# Designing a nanobody against a bacterial lyase

A tryptophan stands out from the helical surface of this bacterial lyase, surrounded by residues of the starting nanobody. A second tryptophan and several acidic side chains lie elsewhere in the site.

Target: MIKLAHERRLLSTFGFLNAIIGGDVSLAGGASANDNLRRLIALMRDNEVANRDWATMLLSQQSIDTPEVREALLNAMSDMEEIVRAEALLGLAQRDPELALPWAIVALSGDSVSLPVFEAATLIADVALVEHIRPWIEASSGAWVDKFAREAMKACRSGKLTS

Starting binder: QVQLVESGGGLVQAGGSLRLSCAASGSIFVIYASGWYRQAPGKERELVAAINRVGTIIYADSVKGRFTISRDNAKNTVYLQMNSLKPEDTAVYYCNFLIKPLEYLDPPPYNYWGKGTPVTVSS

The two are predicted to dock like this:
Amino acid sequence: MIKLAHERRLLSTFGFLNAIIGGDVSLAGGASANDNLRRLIALMRDNEVANRDWATMLLSQQSIDTPEVREALLNAMSDMEEIVRAEALLGLAQRDPELALPWAIVALSGDSVSLPVFEAATLIADVALVEHIRPWIEASSGAWVDKFAREAMKACRSGKLTS
Amino acid sequence: QVQLVESGGGLVQAGGSLRLSCAASGSIFVIYASGWYRQAPGKERELVAAINRVGTIIYADSVKGRFTISRDNAKNTVYLQMNSLKPEDTAVYYCNFLIKPLEYLDPPPYNYWGKGTPVTVSS
């Protein structure tokens, strides 16, 4: 059960993230939404990897699409942790597949690729990604990642050349 | 802590239909993917169908065209509509959720399994 923010204006970091997940803290609409959004964006630069990871994922999955949000997601593409960069890439792809395309190519060229990268590739659905996905399909890493990589490649092959 | 509640299994004649459902509830989490596995006696557990956050769906070749996976994100529930059932579909069906935990200490995503629901298709 999440401890609610109604007691104080400032929750602990853990409490704040939990309240966003549980729907008790709003990032859009409502009296404190802009402050909450700014605090979440600040956590994307936190010293703790876990905070950056969760903050990036939570921001990425919002429908909010403003220059501030896009800038925060673009900045997270330089995070040292692949999983943080992967969540940021998904958020960019959800907002602007054409903007996300070159970043997806960079991500697929890295040493490791996590599931959000293949989710982003599916949304981008651009044929240019097919050759970058192919090496990951041939890896015998197991279960879910391989299967979702194949589906991402199918989406990219069937994607429109006019996109 | 996440709890998975499966329902919808049972005995059905060949050619019949069943609808399985599985709801995740409990502490705060984010679901990366959800789906269904099955295990027949003496066999290894195998993937039947799965769906991820962006709507990508996977089916085992043996069930394509007969089974349909769907979900209700507001209820954290995944469904499996099983049509044109065959005796070889007889198995215990398990829902599986890939969940991102709030704590970073363990690598995500975690596999969380239901207790299983038996499906028997009589010839």

Every structure here, and every gain, loss or tie, is a computational estimate rather than a measurement. Numbering runs sequentially along each chain, without an antibody scheme. Mutations are always in the binder, and each design is compared with the baseline, the best design so far.

## I51L, R53K and L102K

What do these mutations do to binding? Prediction: negative.

In the baseline's CDR2, I51 grazes target F148 and R53 forms salt bridges with target E87 and E119. L102 in CDR3 lies against target F14, L17, N18 and W54. The variant cannot be placed reliably. Lysine may suit that largely hydrophobic patch poorly, but no mutation can be singled out.

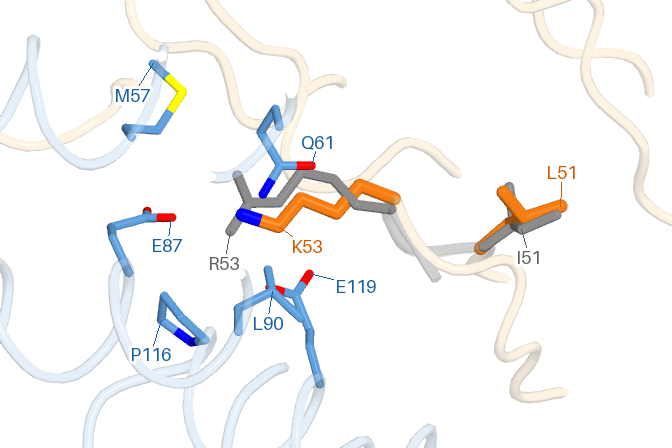
R53K and I51L are overlaid on the earlier pose near target E87 and E119, with old side chains gray, new ones orange and target residues blue. Dashes in these pictures mark polar contacts in a single prediction; the discussion ignores those that don't recur across predictions.

## V54I, P101L and Y104L

Do these mutations make the binder less effective? Prediction: no, it is about equally effective.

The pose shifts, however. Binder position 54 leaves target E119, T122 and L123 for D53, I83 and P116. In CDR3, position 101 loses its faint touch on target W54, and 104 has no stable contact either way. The baseline stays.

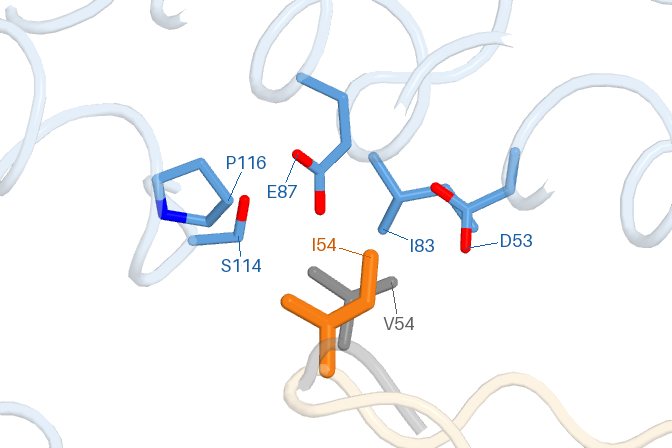
V54I is shown near target D53, I83 and P116, with the old binder overlaid on the new pose.

## P101D

Does this variant hold the target as well as before? Prediction: yes, and even better.

Like proline, aspartate only brushes target W54. Elsewhere, binder Y32 settles against target E87 and L102 reaches I21, while binder A33 leaves F148. The benefit may be indirect, through the shape of CDR3. P101D joins the baseline.

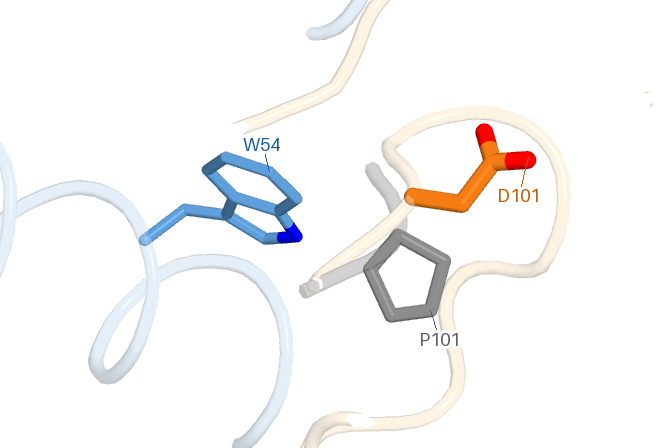
P101D is shown beside target W54.

## I28T

Does binding survive this mutation intact? Prediction: yes, and it improves.

In CDR1, isoleucine rests against target N18 and I21, whereas threonine keeps only N18. A smaller, polar side chain may suit that asparagine, though the contacts alone do not explain the gain. I28T is carried forward.

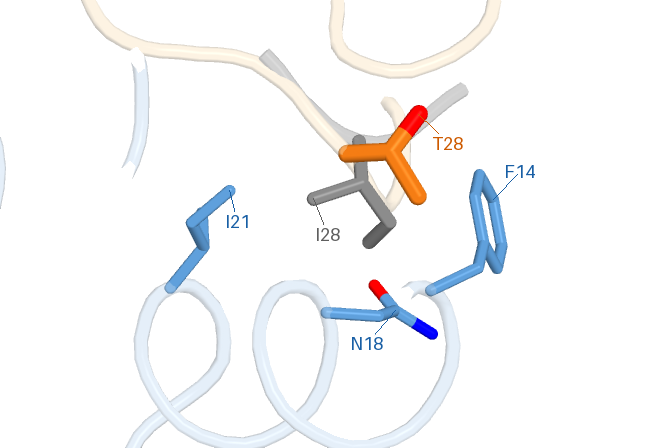
I28T is shown with target F14, N18 and I21.

## Y32N

Is binding diminished in this variant? Prediction: yes, greatly.

The CDR1 tyrosine leans on target E87 and hydrogen-bonds to it. The shorter asparagine does neither and merely skims target M57 and E119. Binder K100 gains contact with M57, which apparently does not compensate. Y32 stays.

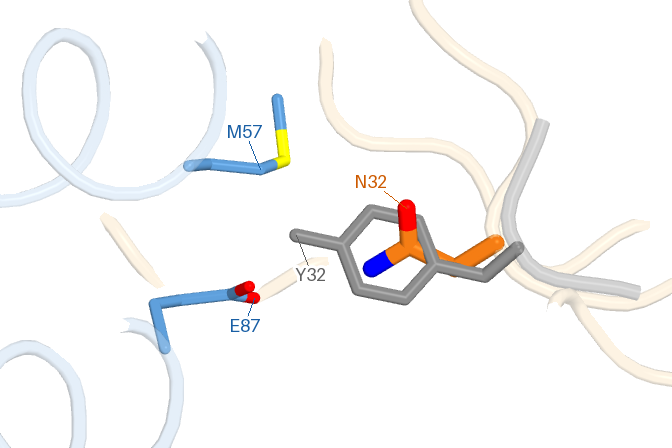
Y32N is shown with target M57 and E87.

## V30W, R53W and D101M

Is this a gain-of-affinity combination? Prediction: no, affinity falls sharply.

Before the change, V30 in CDR1 nestles against target I21, W54 and M57, R53 pairs with the glutamates, and D101 grazes W54. Afterward, no dependable pose emerges. Crowding and lost salt bridges are plausible causes, but neither is isolated. The mutations are dropped.

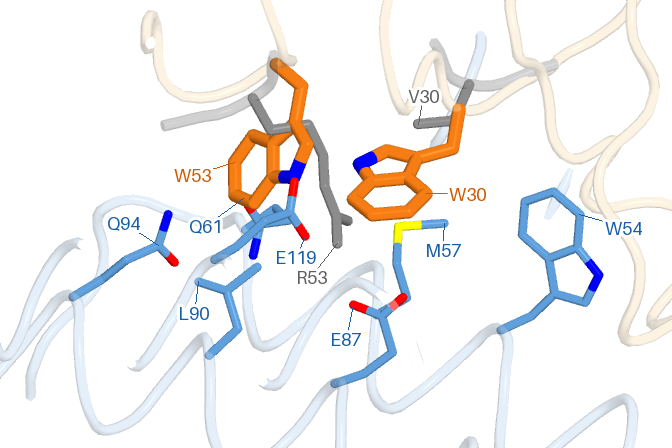
R53W and V30W are overlaid on the earlier pose near target W54, M57, E87 and E119.

## T28Y and V54I

How do these mutations affect binding? Prediction: positively.

Tyrosine extends the contact at binder position 28 from target N18 to I21 and G22. Isoleucine in CDR2 keeps target E119 and L123 and adds T122. Both larger side chains cover more surface, so either could be responsible. Both enter the baseline.

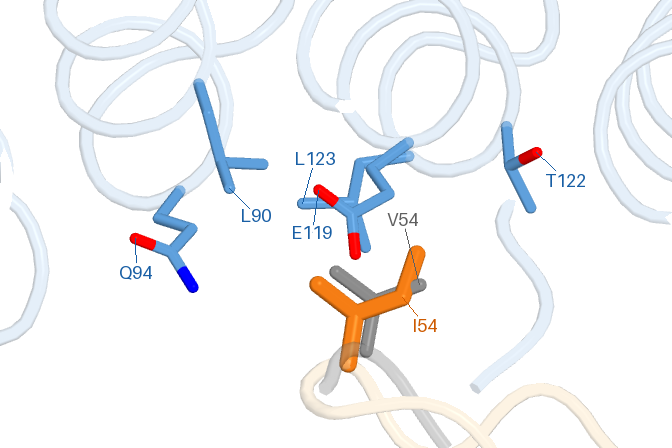
V54I is shown with target E119, T122 and L123.

## Y32I

Does this mutation leave the binder less effective? Prediction: no, it performs about the same.

Isoleucine gives up the hydrogen bond and packing with target E87 and lightly touches M57, L115 and E119. Binder K100 again gains M57. These changes resemble those of Y32N, so losing the bond is unlikely to explain that drop alone. Hydrophobic bulk may matter, although the baselines also differ. Y32 is retained.

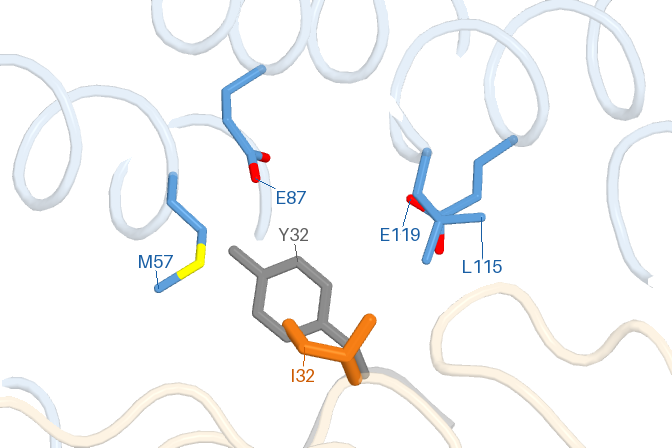
Y32I is shown with target M57, E87, L115 and E119.

## N52I, I58D and L105F

Does this variant grip the target as well as before? Prediction: no, it holds on less well.

In CDR2, I58 lies across target K147, F148 and E151. Aspartate loses that packing and puts a negative charge near E151, a likely liability. Binder position 52 keeps target F148, and F105 in CDR3 presses more closely on target A50. Target F148 also gains binder A33 but loses T56. The baseline stands.

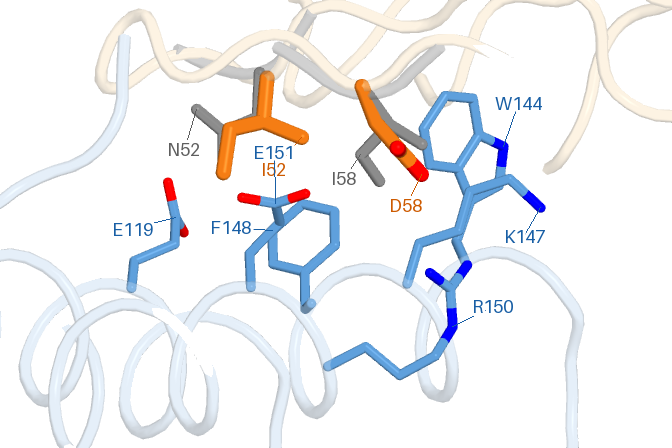
I58D and N52I are shown near target K147, F148 and E151.

## D101Y

Does binding come through this mutation intact? Prediction: no, it weakens.

Despite its size, tyrosine only brushes target W54, as aspartate does. Binder A33 and I54 gain target F148 and L90, respectively, but Y32 loses its packing against E87, and binder K64 approaches the like-charged target K154. The cost again looks indirect. D101 stays.

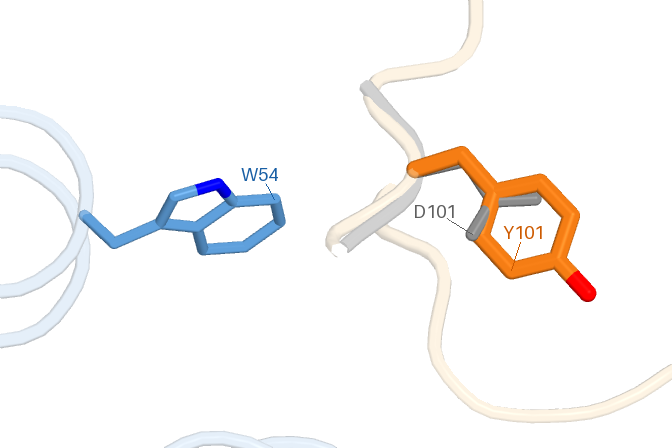
D101Y is shown beside target W54.

## S34N

Does this mutation diminish binding? Prediction: no, it is essentially undiminished.

Serine and asparagine at this CDR1 position both just graze target W144, so the swap seems to offer the ring little. The baseline is unchanged.

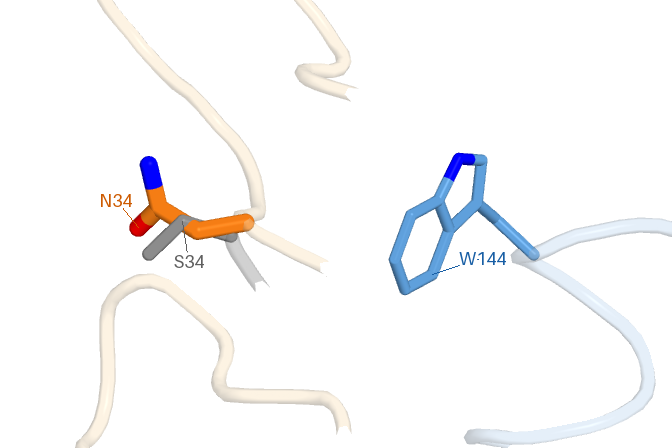
S34N is shown beside target W144.

## Y28T, P107T and N111E

Do these mutations bring a gain in affinity? Prediction: yes, affinity improves.

Threonine 28 gives up target G22, keeps N18 and I21, and now hydrogen-bonds to N18. In CDR3, position 107 has no lasting contact before or after, while 111 trades a hydrogen bond to target W144 for packing.

Binder Y37 gains a hydrogen bond to target K147, and L105 meets target W54 through packing and a backbone hydrogen bond. The packing of Y32 against E87 and of L102 against I21 is lost. The new bonds may explain the gain, but credit belongs to the set, which is carried forward.

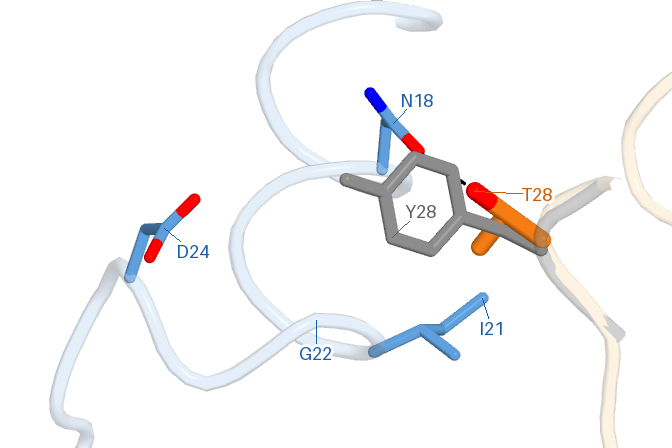
Y28T is shown with target N18, I21 and G22.

## G35A, P108Q and P109L

What is the effect of these mutations on binding? Prediction: positive.

Alanine's methyl group in CDR1 turns a glancing touch on target W144 into real packing. In CDR3, position 108 remains without stable contact, while L109 now skims target L115.

Removing prolines may let the loop resettle: the backbone bond to target W54 passes from binder L105 to D106, and L105 leaves target A50. Binder Y32 and K100 regain packing with E87 and M57, respectively. All three mutations are kept, with their separate contributions unknown.

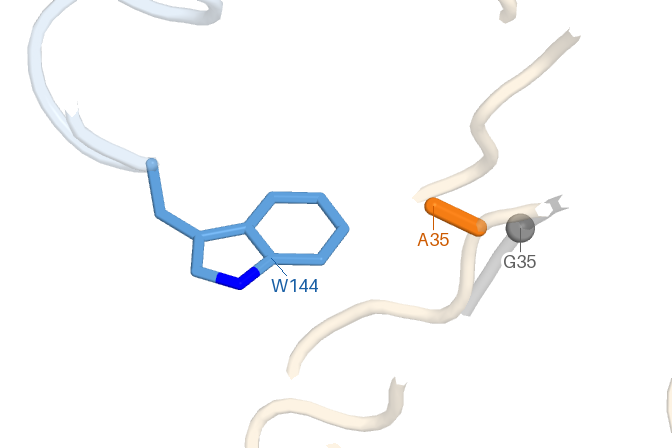
G35A is shown beside target W144.

## I54V, I58R and K100M

Do these mutations make the binder less effective? Prediction: yes, far less.

In the baseline, I54 fits against target L90, E119, T122 and L123, and I58 covers K147, F148 and E151. K100 in CDR3 forms a salt bridge with target D53 and lies along W54 and M57. Methionine cannot supply that charge, but the variant has no trustworthy pose and the cause is unresolved. The baseline stays.

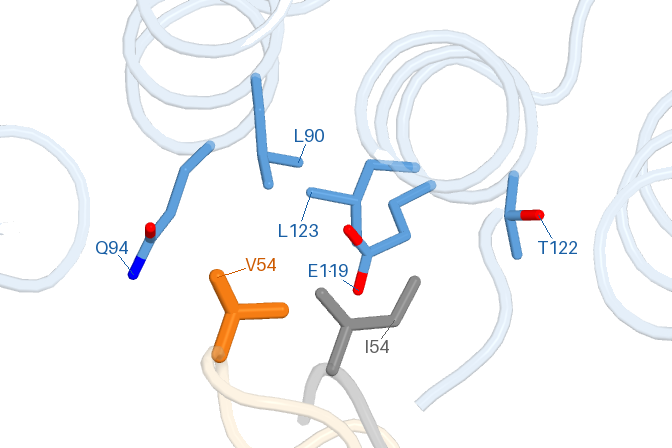
I54V is shown near target L90, E119, T122 and L123.

## A33F, S34H and N52D

Does this variant hold the target as firmly as before? Prediction: no, less firmly.

F33 in CDR1 adds target F148 to its W144 contact, while H34 loses touch with W144. Binder Y32 gains target L115, and E111 hydrogen-bonds to W144. However, binder A35 and A50 lose W144, and Y37 loses its bond to K147. D52 keeps F148 but brings a negative charge near target E119. Crowding and repulsion may both contribute, and the set is dropped.

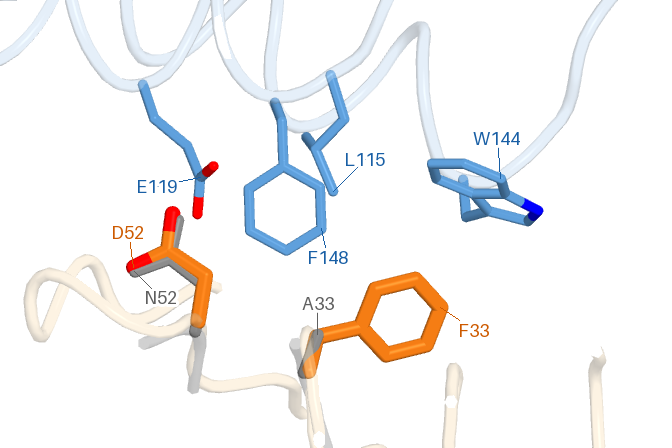
A33F and N52D are shown with target L115, E119, W144 and F148.

## The resulting binder

The best design is the one made with G35A, P108Q and P109L. It also carries I28T, V54I, P101D, P107T and N111E. It is predicted to bind far better than the start, with a confidently modelled interface.

Final sequence: QVQLVESGGGLVQAGGSLRLSCAASGSTFVIYASAWYRQAPGKERELVAAINRIGTIIYADSVKGRFTISRDNAKNTVYLQMNSLKPEDTAVYYCNFLIKDLEYLDTQLYEYWGKGTPVTVSS

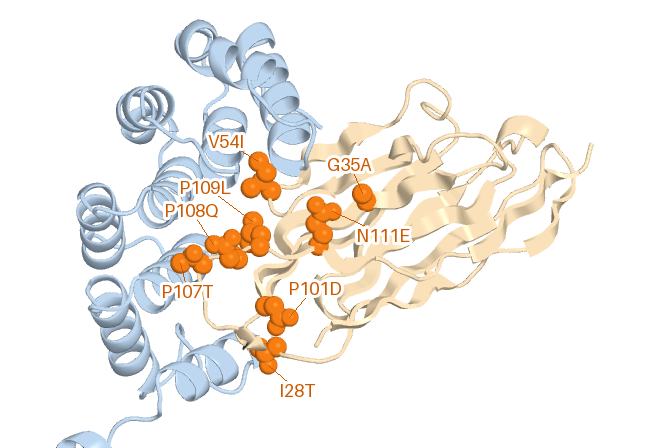
The final complex shows the target in pale blue, the binder in pale orange and side chains that differ from the start as orange spheres.

## What this target wants

The predictions favor enclosing target W144 with small side chains at binder positions 33, 35 and 50, supported by N96, L98 and E111. Around target W54 and its neighbors, they favor hydrophobic V30, L102 and L105, plus a CDR3 backbone hydrogen bond. In the final model, binder T107 also rests against target V49, A50, D53 and I83.

The favored designs keep positive charges facing the target's acids: R53 toward E87 and E119, and K100 toward D53. Neither is tested alone. They also use isoleucine at 54 and 58 for packing, tyrosine at 32 (isoleucine is tolerated), and hydrogen bonds from T28 and framework Y37 to target N18 and K147. Aspartate is preferred at 101 despite little direct contact.

The predictions disfavor asparagine at 32 and tyrosine at 101. More tentatively, since these mutations come in groups, they argue against acids at 52 or 58, large rings at 30 or 33, lysine at 102, and replacing R53 or K100.